Side-chain variants of a minibinder against a bacterial HicB-like antitoxin

The site on this bacterial HicB-like antitoxin domain-containing protein combines nonpolar strand residues with an acidic loop and an acid-rich helix. A binder must cover the nonpolar surface while compensating the carboxylates and backbone groups from which it displaces water.

Target sequence: MFNDLWNCEMTVRYPALIDGEKGAYGVVFPDMDGVVAMGETIDEAIINAEEALRDYALEMERDNAPLAEPSALEEVSVPGGSMLTSVPLIRLAGKPVRANMMLDADVLDFIDKESTRRKMTRTSYVNWMTRRIAQMGG

Starting minibinder, 64 residues: MKEIVEELIKFLKENKGNAWALKEVVDRVIEKFEKYPEYRDFVEEVKEAKYYRALLRALEDFLQ

Folding the sequences together gives this model.
């Protein structure tokens, strides 16, 4: 039960190096080539790095390519002037967005019966089944 | 104009482990394209691209 809800938010963390100065920060991931982000503040650069990592992971899944295993933080070489941080891969951690839909009555009934059986909310069930279908078709 | 974007794509791919290259490409697009109203949507898309793959997609879409 608890595991069903949490499987959608499993988090793997990758080391990331931040360099730069006020107005121009950059983030790179030592374990992956081509995952690079920028921001005007450290917080913005980290947020953009999270998006970059998520986008990259989705593309790798689409191409059936493996993600590199994360290096241990203590094993990452940190150049002078850089900061080491840990950035989560949050594939499904987007914030909820309200949407209004017109569904066929029998479709909604199925959704409600299945979500009740699985002890999930309607919203959680729809997210879960959509991701499952995408995984099966991809 | 397409030749400029092709050069920027090449530069970006040659520097894909370097965050400053993203800023350089964005700044160059602004410099060369912002004065032309017909490229407004392209320039705005590039300004909103904050990481390598987003910027690369914006540049490649321009060439389509």
């Amino acid at each position: 039960m608890f595991n069903d809800l949490w499987n959608c938010e499993m988090t793997v963390r990758y080391p990331a190096l931040i360099d730069g100065e006020k107005g121009a920060y950059g983030v790179v991931f030592p374990d992956m080539d081509g995952v690079v982000a920028m921001g005007e503040t450290i917080d913005e650069a980290i947020i953009n790095a999270e998006e970059a990592l998520r986008d990259y992971a989705l593309e790798m899944e689409r191409d059936n390519a493996p993600l590199a295993e994360p290096s241990a933080l203590e094993e990452v070489s940190v150049p002078g002037g850089s900061m080491l941080t840990s950035v989560p891969l949050i594939r499904l951690a987007g914030k909820p967005v309200r949407a209004n839909m017109m569904l066929d009555a029998d479709v909604l009934d199925f959704i409600d019966k299945e979500s009740t059986r699985r002890k999930m909310t309607r919203t959680s069930y729809v997210n879960w089944m959509t991701r499952r279908i995408a995984q099966m078709g991809g | 104009m397409k030749e400029i974007v092709e050069e920027l794509i090449k530069f970006l791919k040659e520097n894909k482990g370097n965050a400053w290259a993203l800023k350089e490409v964005v700044d160059r697009v602004i410099e060369k394209f912002e004065k032309y109203p017909e490229y407004r949507d392209f320039v705005e898309e590039v300004k909103e691209a904050k990481y390598y793959r987003a910027l690369l997609r914006a540049l490649e879409d321009f060439l389509q």

All structures and effects on binding are computed rather than measured, and they may be mistaken. Each mutant is made from and compared with the running best, initially the starting design.

1. R53H replaces an arginine in binder helix 4 that forms salt bridges with target Asp55 and Glu59 and rests against the latter. The modelled interaction gets weaker. His53 only grazes target Gly34, Asp55 and Tyr56, probably because a shorter, mostly neutral side chain cannot pair with the acids as arginine does. Binder Lys16 also loses its salt bridge to target Asp33.

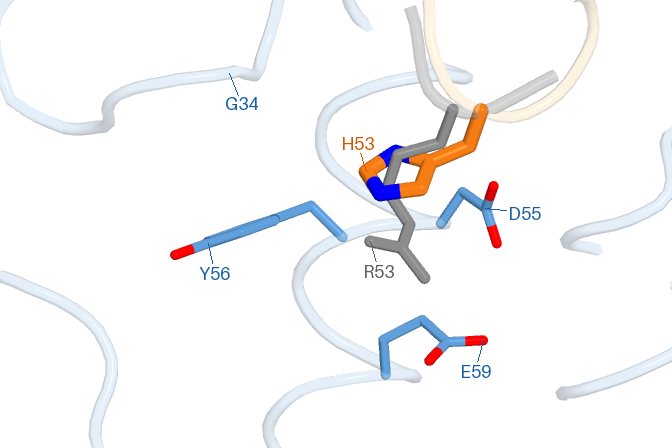
R53H is shown with the old side chain gray, the new one orange, and target Gly34, Asp55, Tyr56 and Glu59 blue. These views use one predicted model apiece and draw its polar contacts as dashes; the text follows the consensus of the predictions, so the two can differ.

2. K50Y alters a binder loop residue that lies against target Asn48 and shares a backbone hydrogen bond with target Met38. The mutation is predicted to destabilize the complex severely. The binder cannot be placed reliably, so its new contacts are unknown; the ring may be too bulky for this close backbone pairing.

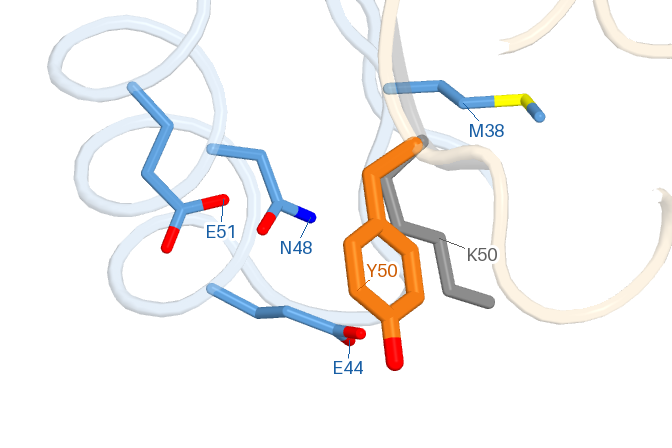
K50Y is overlaid on the earlier design's pose, beside target Met38, Glu44, Asn48 and Glu51.

3. K23T shortens a lysine in binder helix 2 that contacts target Ala24. Predicted binding is essentially unchanged. Thr23 merely brushes target Met38, suggesting that the lysine's charge and packing contribute little.

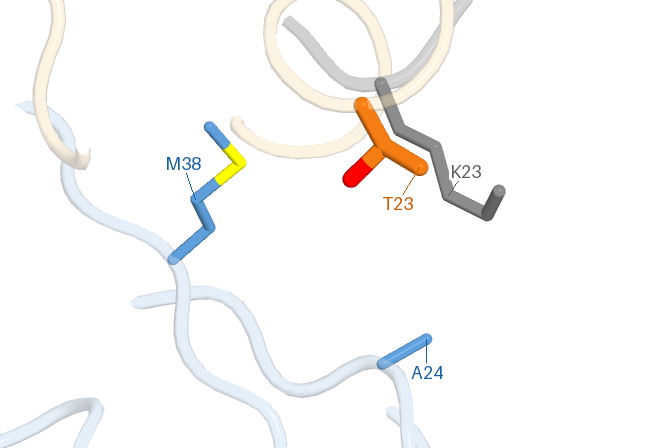
K23T is shown with target Ala24 and Met38.

4. G17F, Y52W and R57K are combined. Binder loop residue Gly17 skims target Val28, Asp33 and Val36. In helix 4, Tyr52 contacts target Gly34 and pairs with the Val36 backbone, while Arg57 forms a salt bridge with target Asp55. The combination is computed to be unfavorable. Phe17 meets Asp33 and Trp52 preserves the tyrosine's contacts, but Lys57 has no stable partner and binder Lys16 loses its salt bridge. Lost charge pairing is a plausible cause, although no mutation is isolated.

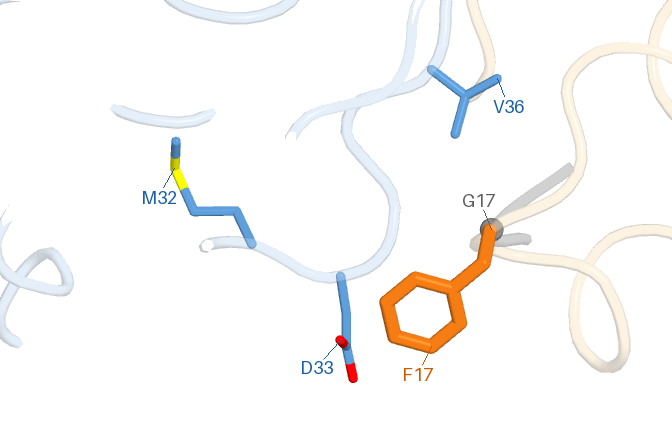
G17F is shown with target Met32, Asp33 and Val36.

5. L22T changes a leucine in binder helix 2 that covers target Val36, Ala37 and Met38. The modelled interface deteriorates. Thr22 retains only Met38, and the salt bridge from binder Lys16 is lost. A small polar side chain probably covers this nonpolar strand less effectively.

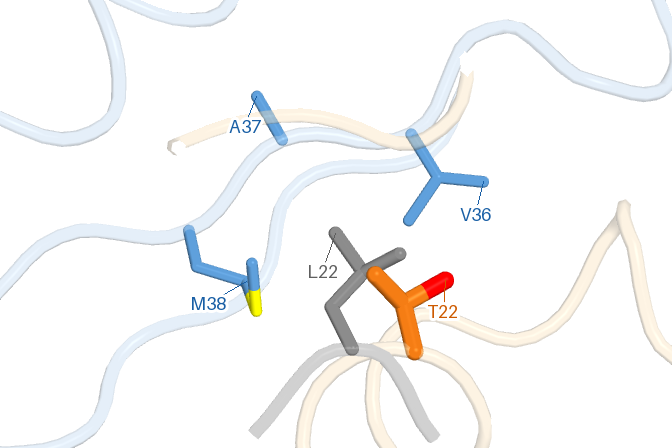
L22T is shown with target Val36, Ala37 and Met38.

6. K23Y puts an aromatic ring in place of the binder lysine touching target Ala24. It is predicted to strengthen binding greatly, and this mutant becomes the running best. Tyr23 lies against target Ala24, Tyr25 and Met38 and hydrogen-bonds to the backbone of Tyr25 and Gly39. The ring likely fills nonpolar space while positioning its hydroxyl between backbone partners. Elsewhere, binder Trp20 reaches target Asp19, and binder Lys16 trades its salt bridge for a backbone hydrogen bond with target Gly34.

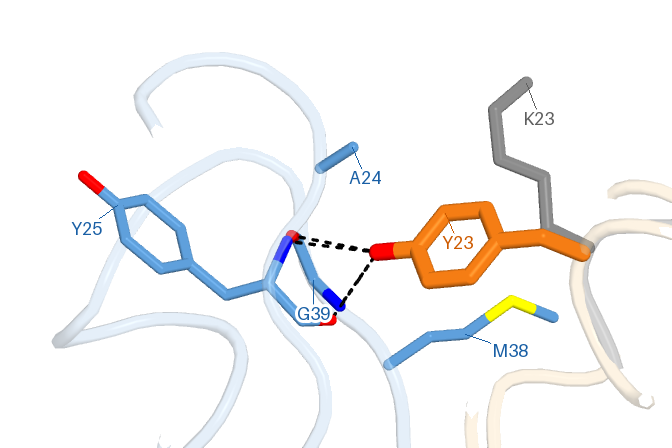
K23Y is shown with target Ala24, Tyr25, Met38 and Gly39.

7. G17N adds a side chain where the binder loop only skims target Val28, Asp33 and Val36. The modelled interaction gets stronger, and the mutation is carried forward with K23Y. Asn17 rests on target Asp33 and hydrogen-bonds to it and to the Gly34 backbone. This compact amide's bonds apparently outweigh the losses, which include the new Lys16 and Trp20 contacts and the bridge from binder Arg53 to target Asp55.

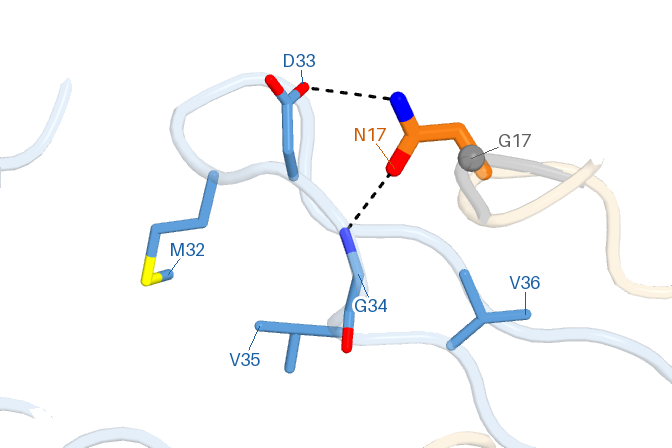
G17N is shown with target residues Met32 through Val36.

8. N17G, Y23R and Y51S replace the binder asparagine bonded to target Asp33 and Gly34, the tyrosine bonded to target Tyr25 and Gly39, and a loop tyrosine. The last lies across target Ala37, Glu51, Ala52 and Asp55 and hydrogen-bonds to Asp55. Together they are computed to be strongly unfavorable. No dependable binding geometry emerges, perhaps because three contact regions are disturbed at once; their separate costs are unresolved.

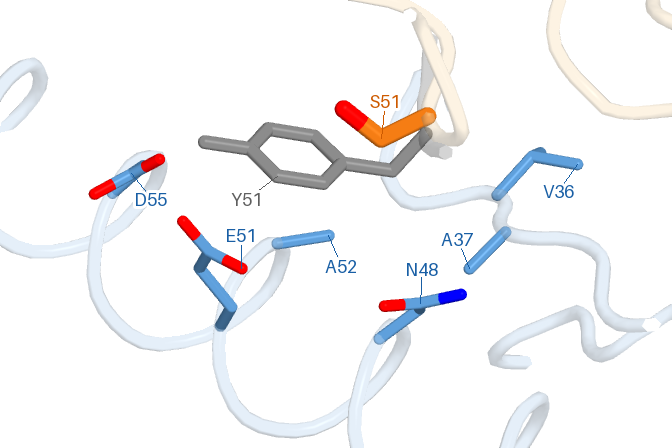
Y51S is shown with target Ala37, Asn48, Glu51, Ala52 and Asp55.

9. E48M replaces a glutamate in binder helix 3 that has no persistent target contact. The modelled interface is about as good as before, and the running best stands. Met48 just reaches target Lys119, probably burying too little surface to matter.

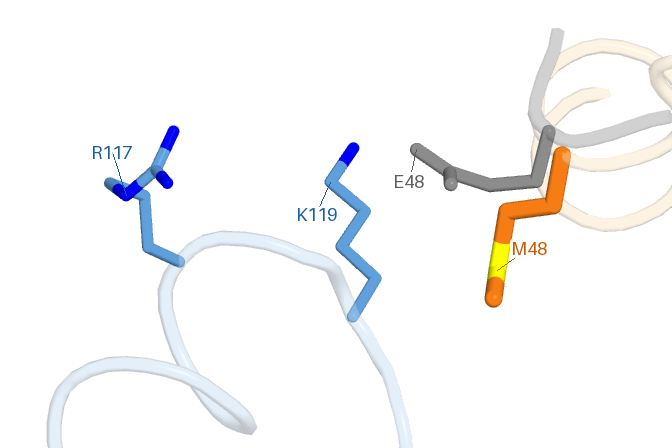
E48M is shown with target Arg117 and Lys119.

10. Y51F removes the hydroxyl through which binder Tyr51 bonds to target Asp55. The effect is computed to be roughly neutral, so tyrosine stays. Phe51 keeps the packing against target Ala37, Glu51, Ala52 and Asp55, while binder Arg53 regains its Asp55 bridge and contacts target Tyr56. The ring seems to matter more than the hydroxyl, though the arginine may compensate.

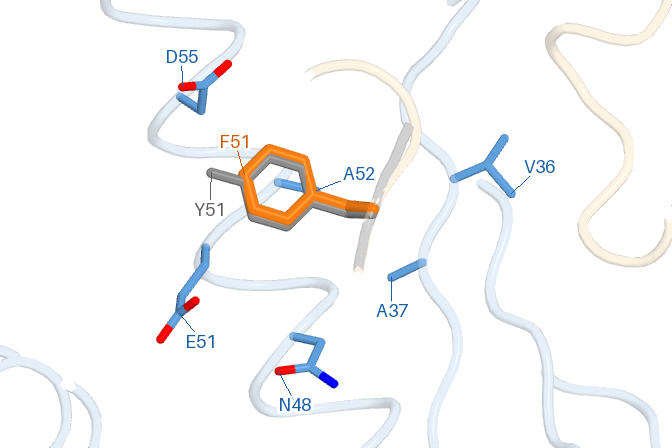
Y51F is shown with target Ala37, Asn48, Glu51, Ala52 and Asp55.

11. N17Y enlarges the binder residue that bonds to target Asp33 and the Gly34 backbone. The mutation is predicted to weaken binding. Tyr17 still touches and hydrogen-bonds to Asp33 but misses Gly34, suggesting that the shorter amide is better shaped to engage both.

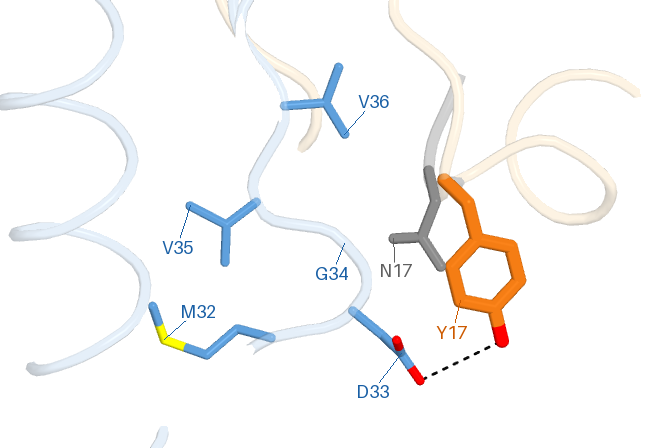
N17Y is shown with target residues Met32 through Val36.

12. D61L removes a charge from binder helix 4 at a position without a lasting target partner. Predicted stability of the complex hardly changes, and the mutation is not kept. Leu61 likewise finds no partner, so its hydrophobic surface probably goes unused, although binder Arg53 gains contact with target Tyr56.

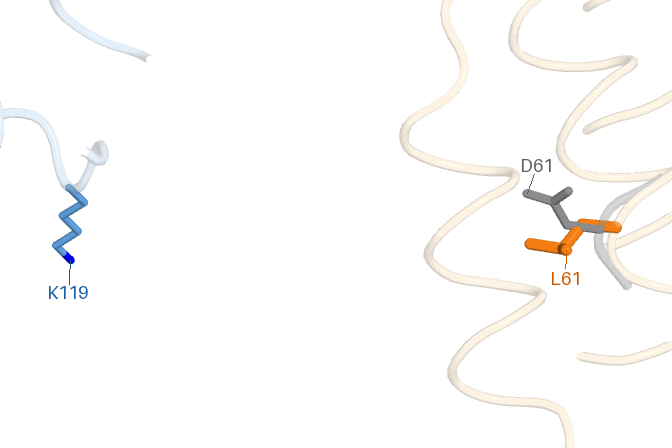
D61L is shown with target Lys119.

13. N18D makes acidic a binder loop residue in marginal contact with target Val36. The modelled interaction stays about the same, leaving the running best in place. Asp18 keeps that faint contact, and its charge is presumably too peripheral to matter.

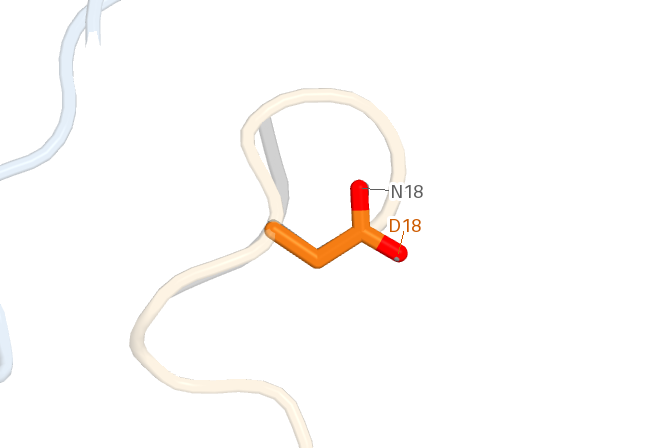
N18D is shown, with no target residue close enough to draw.

14. E48H exchanges the binder's unengaged helix 3 glutamate for histidine. No appreciable change in binding is predicted, and glutamate is retained. His48 makes no sustained target contact, which, together with the methionine result, suggests that this position lies outside the working interface.

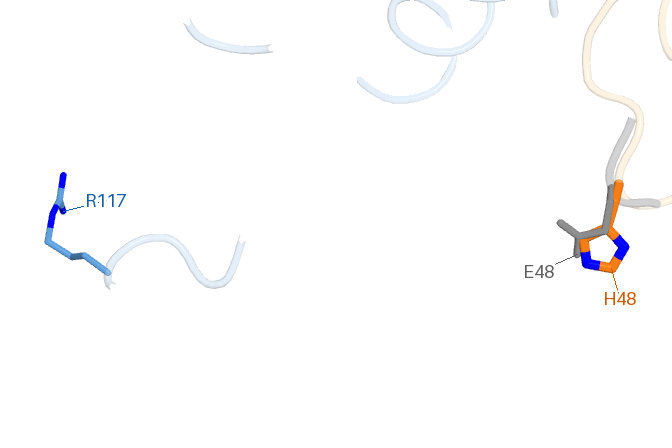
E48H is shown with target Arg117.

15. Y51V substitutes a small branched side chain for the binder ring spanning target Ala37, Glu51, Ala52 and Asp55. This is predicted to destabilize the complex. Val51 contacts target Ala37, Asn48 and Ala52 but no longer Glu51 or Asp55. Binder Leu22 also loses target Ala37, and binder Arg57 its salt bridge. Because phenylalanine is tolerated, the missing ring is the likelier cause than the missing hydroxyl.

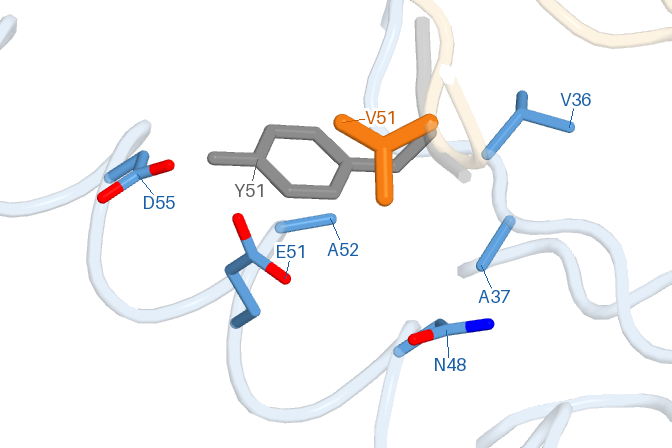
Y51V is shown with target Ala37, Asn48, Glu51, Ala52 and Asp55.

16. K16N neutralizes a binder loop lysine resting against target Asp33 and Gly34. The modelled interface neither improves nor deteriorates noticeably, so lysine remains. Asn16 forms a backbone-to-backbone hydrogen bond with Gly34, which may offset the lost packing.

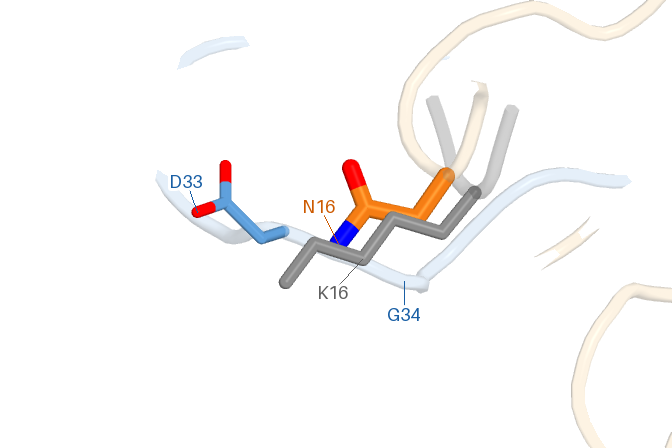
K16N is shown with target Asp33 and Gly34.

17. N18K, A19S and A54K are introduced together. In the binder, loop residue Asn18 grazes target Val36, Ala19 in helix 2 sits against target Gly26, and Ala54 in helix 4 has no regular partner. The modelled interface improves, and all three are kept. Ser19 retains Gly26 and adds a hydrogen bond to target Asp19, while Lys18 still only grazes Val36 and Lys54 remains unengaged. Binder Lys16 recovers its bridge to target Asp33, binder Asn17 loses its packing there, and binder Arg53 gains contacts with target Tyr56 and the Gly34 backbone. The serine's bond and added positive charge near an acidic surface may both help, but their effects cannot be separated.

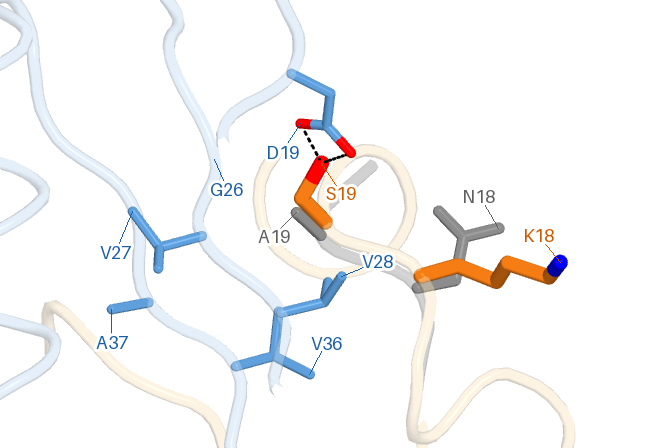
A19S and N18K are shown with target Asp19, Gly26, Val27, Val28, Val36 and Ala37.

The best design overall carries G17N, N18K, A19S, K23Y and A54K and is predicted to bind much more strongly than the start.

Final sequence: MKEIVEELIKFLKENKNKSWALYEVVDRVIEKFEKYPEYRDFVEEVKEAKYYRKLLRALEDFLQ

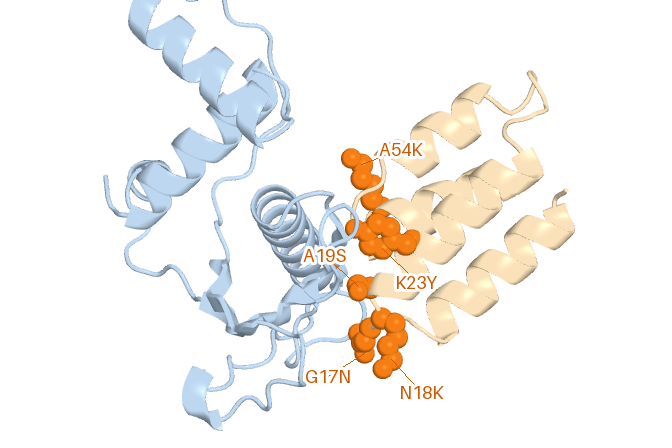
The final complex is shown with the target pale blue, the binder pale orange and the side chains that differ from the start as orange spheres.

The predictions favor a binder that pairs its backbone at positions 50 and 52 with target Met38 and Val36, and covers that strand with a nonpolar side chain such as Leu22. They favor tyrosine at binder position 23, combining packing with bonds to the target backbone, and an aromatic ring at 51, where the hydroxyl is optional. Around this core they prefer the compact amide of Asn17 against target Asp33 and Gly34, and arginine at 53 facing the acidic helix. Binder Arg57, Ser19 and the added lysines have support only from combined mutations, while the substitutions tested singly at 16, 18, 48 and 61 matter little. The predictions argue against tyrosine at binder position 17 or especially 50, and against shrinking the side chains at 22, 51 and 53.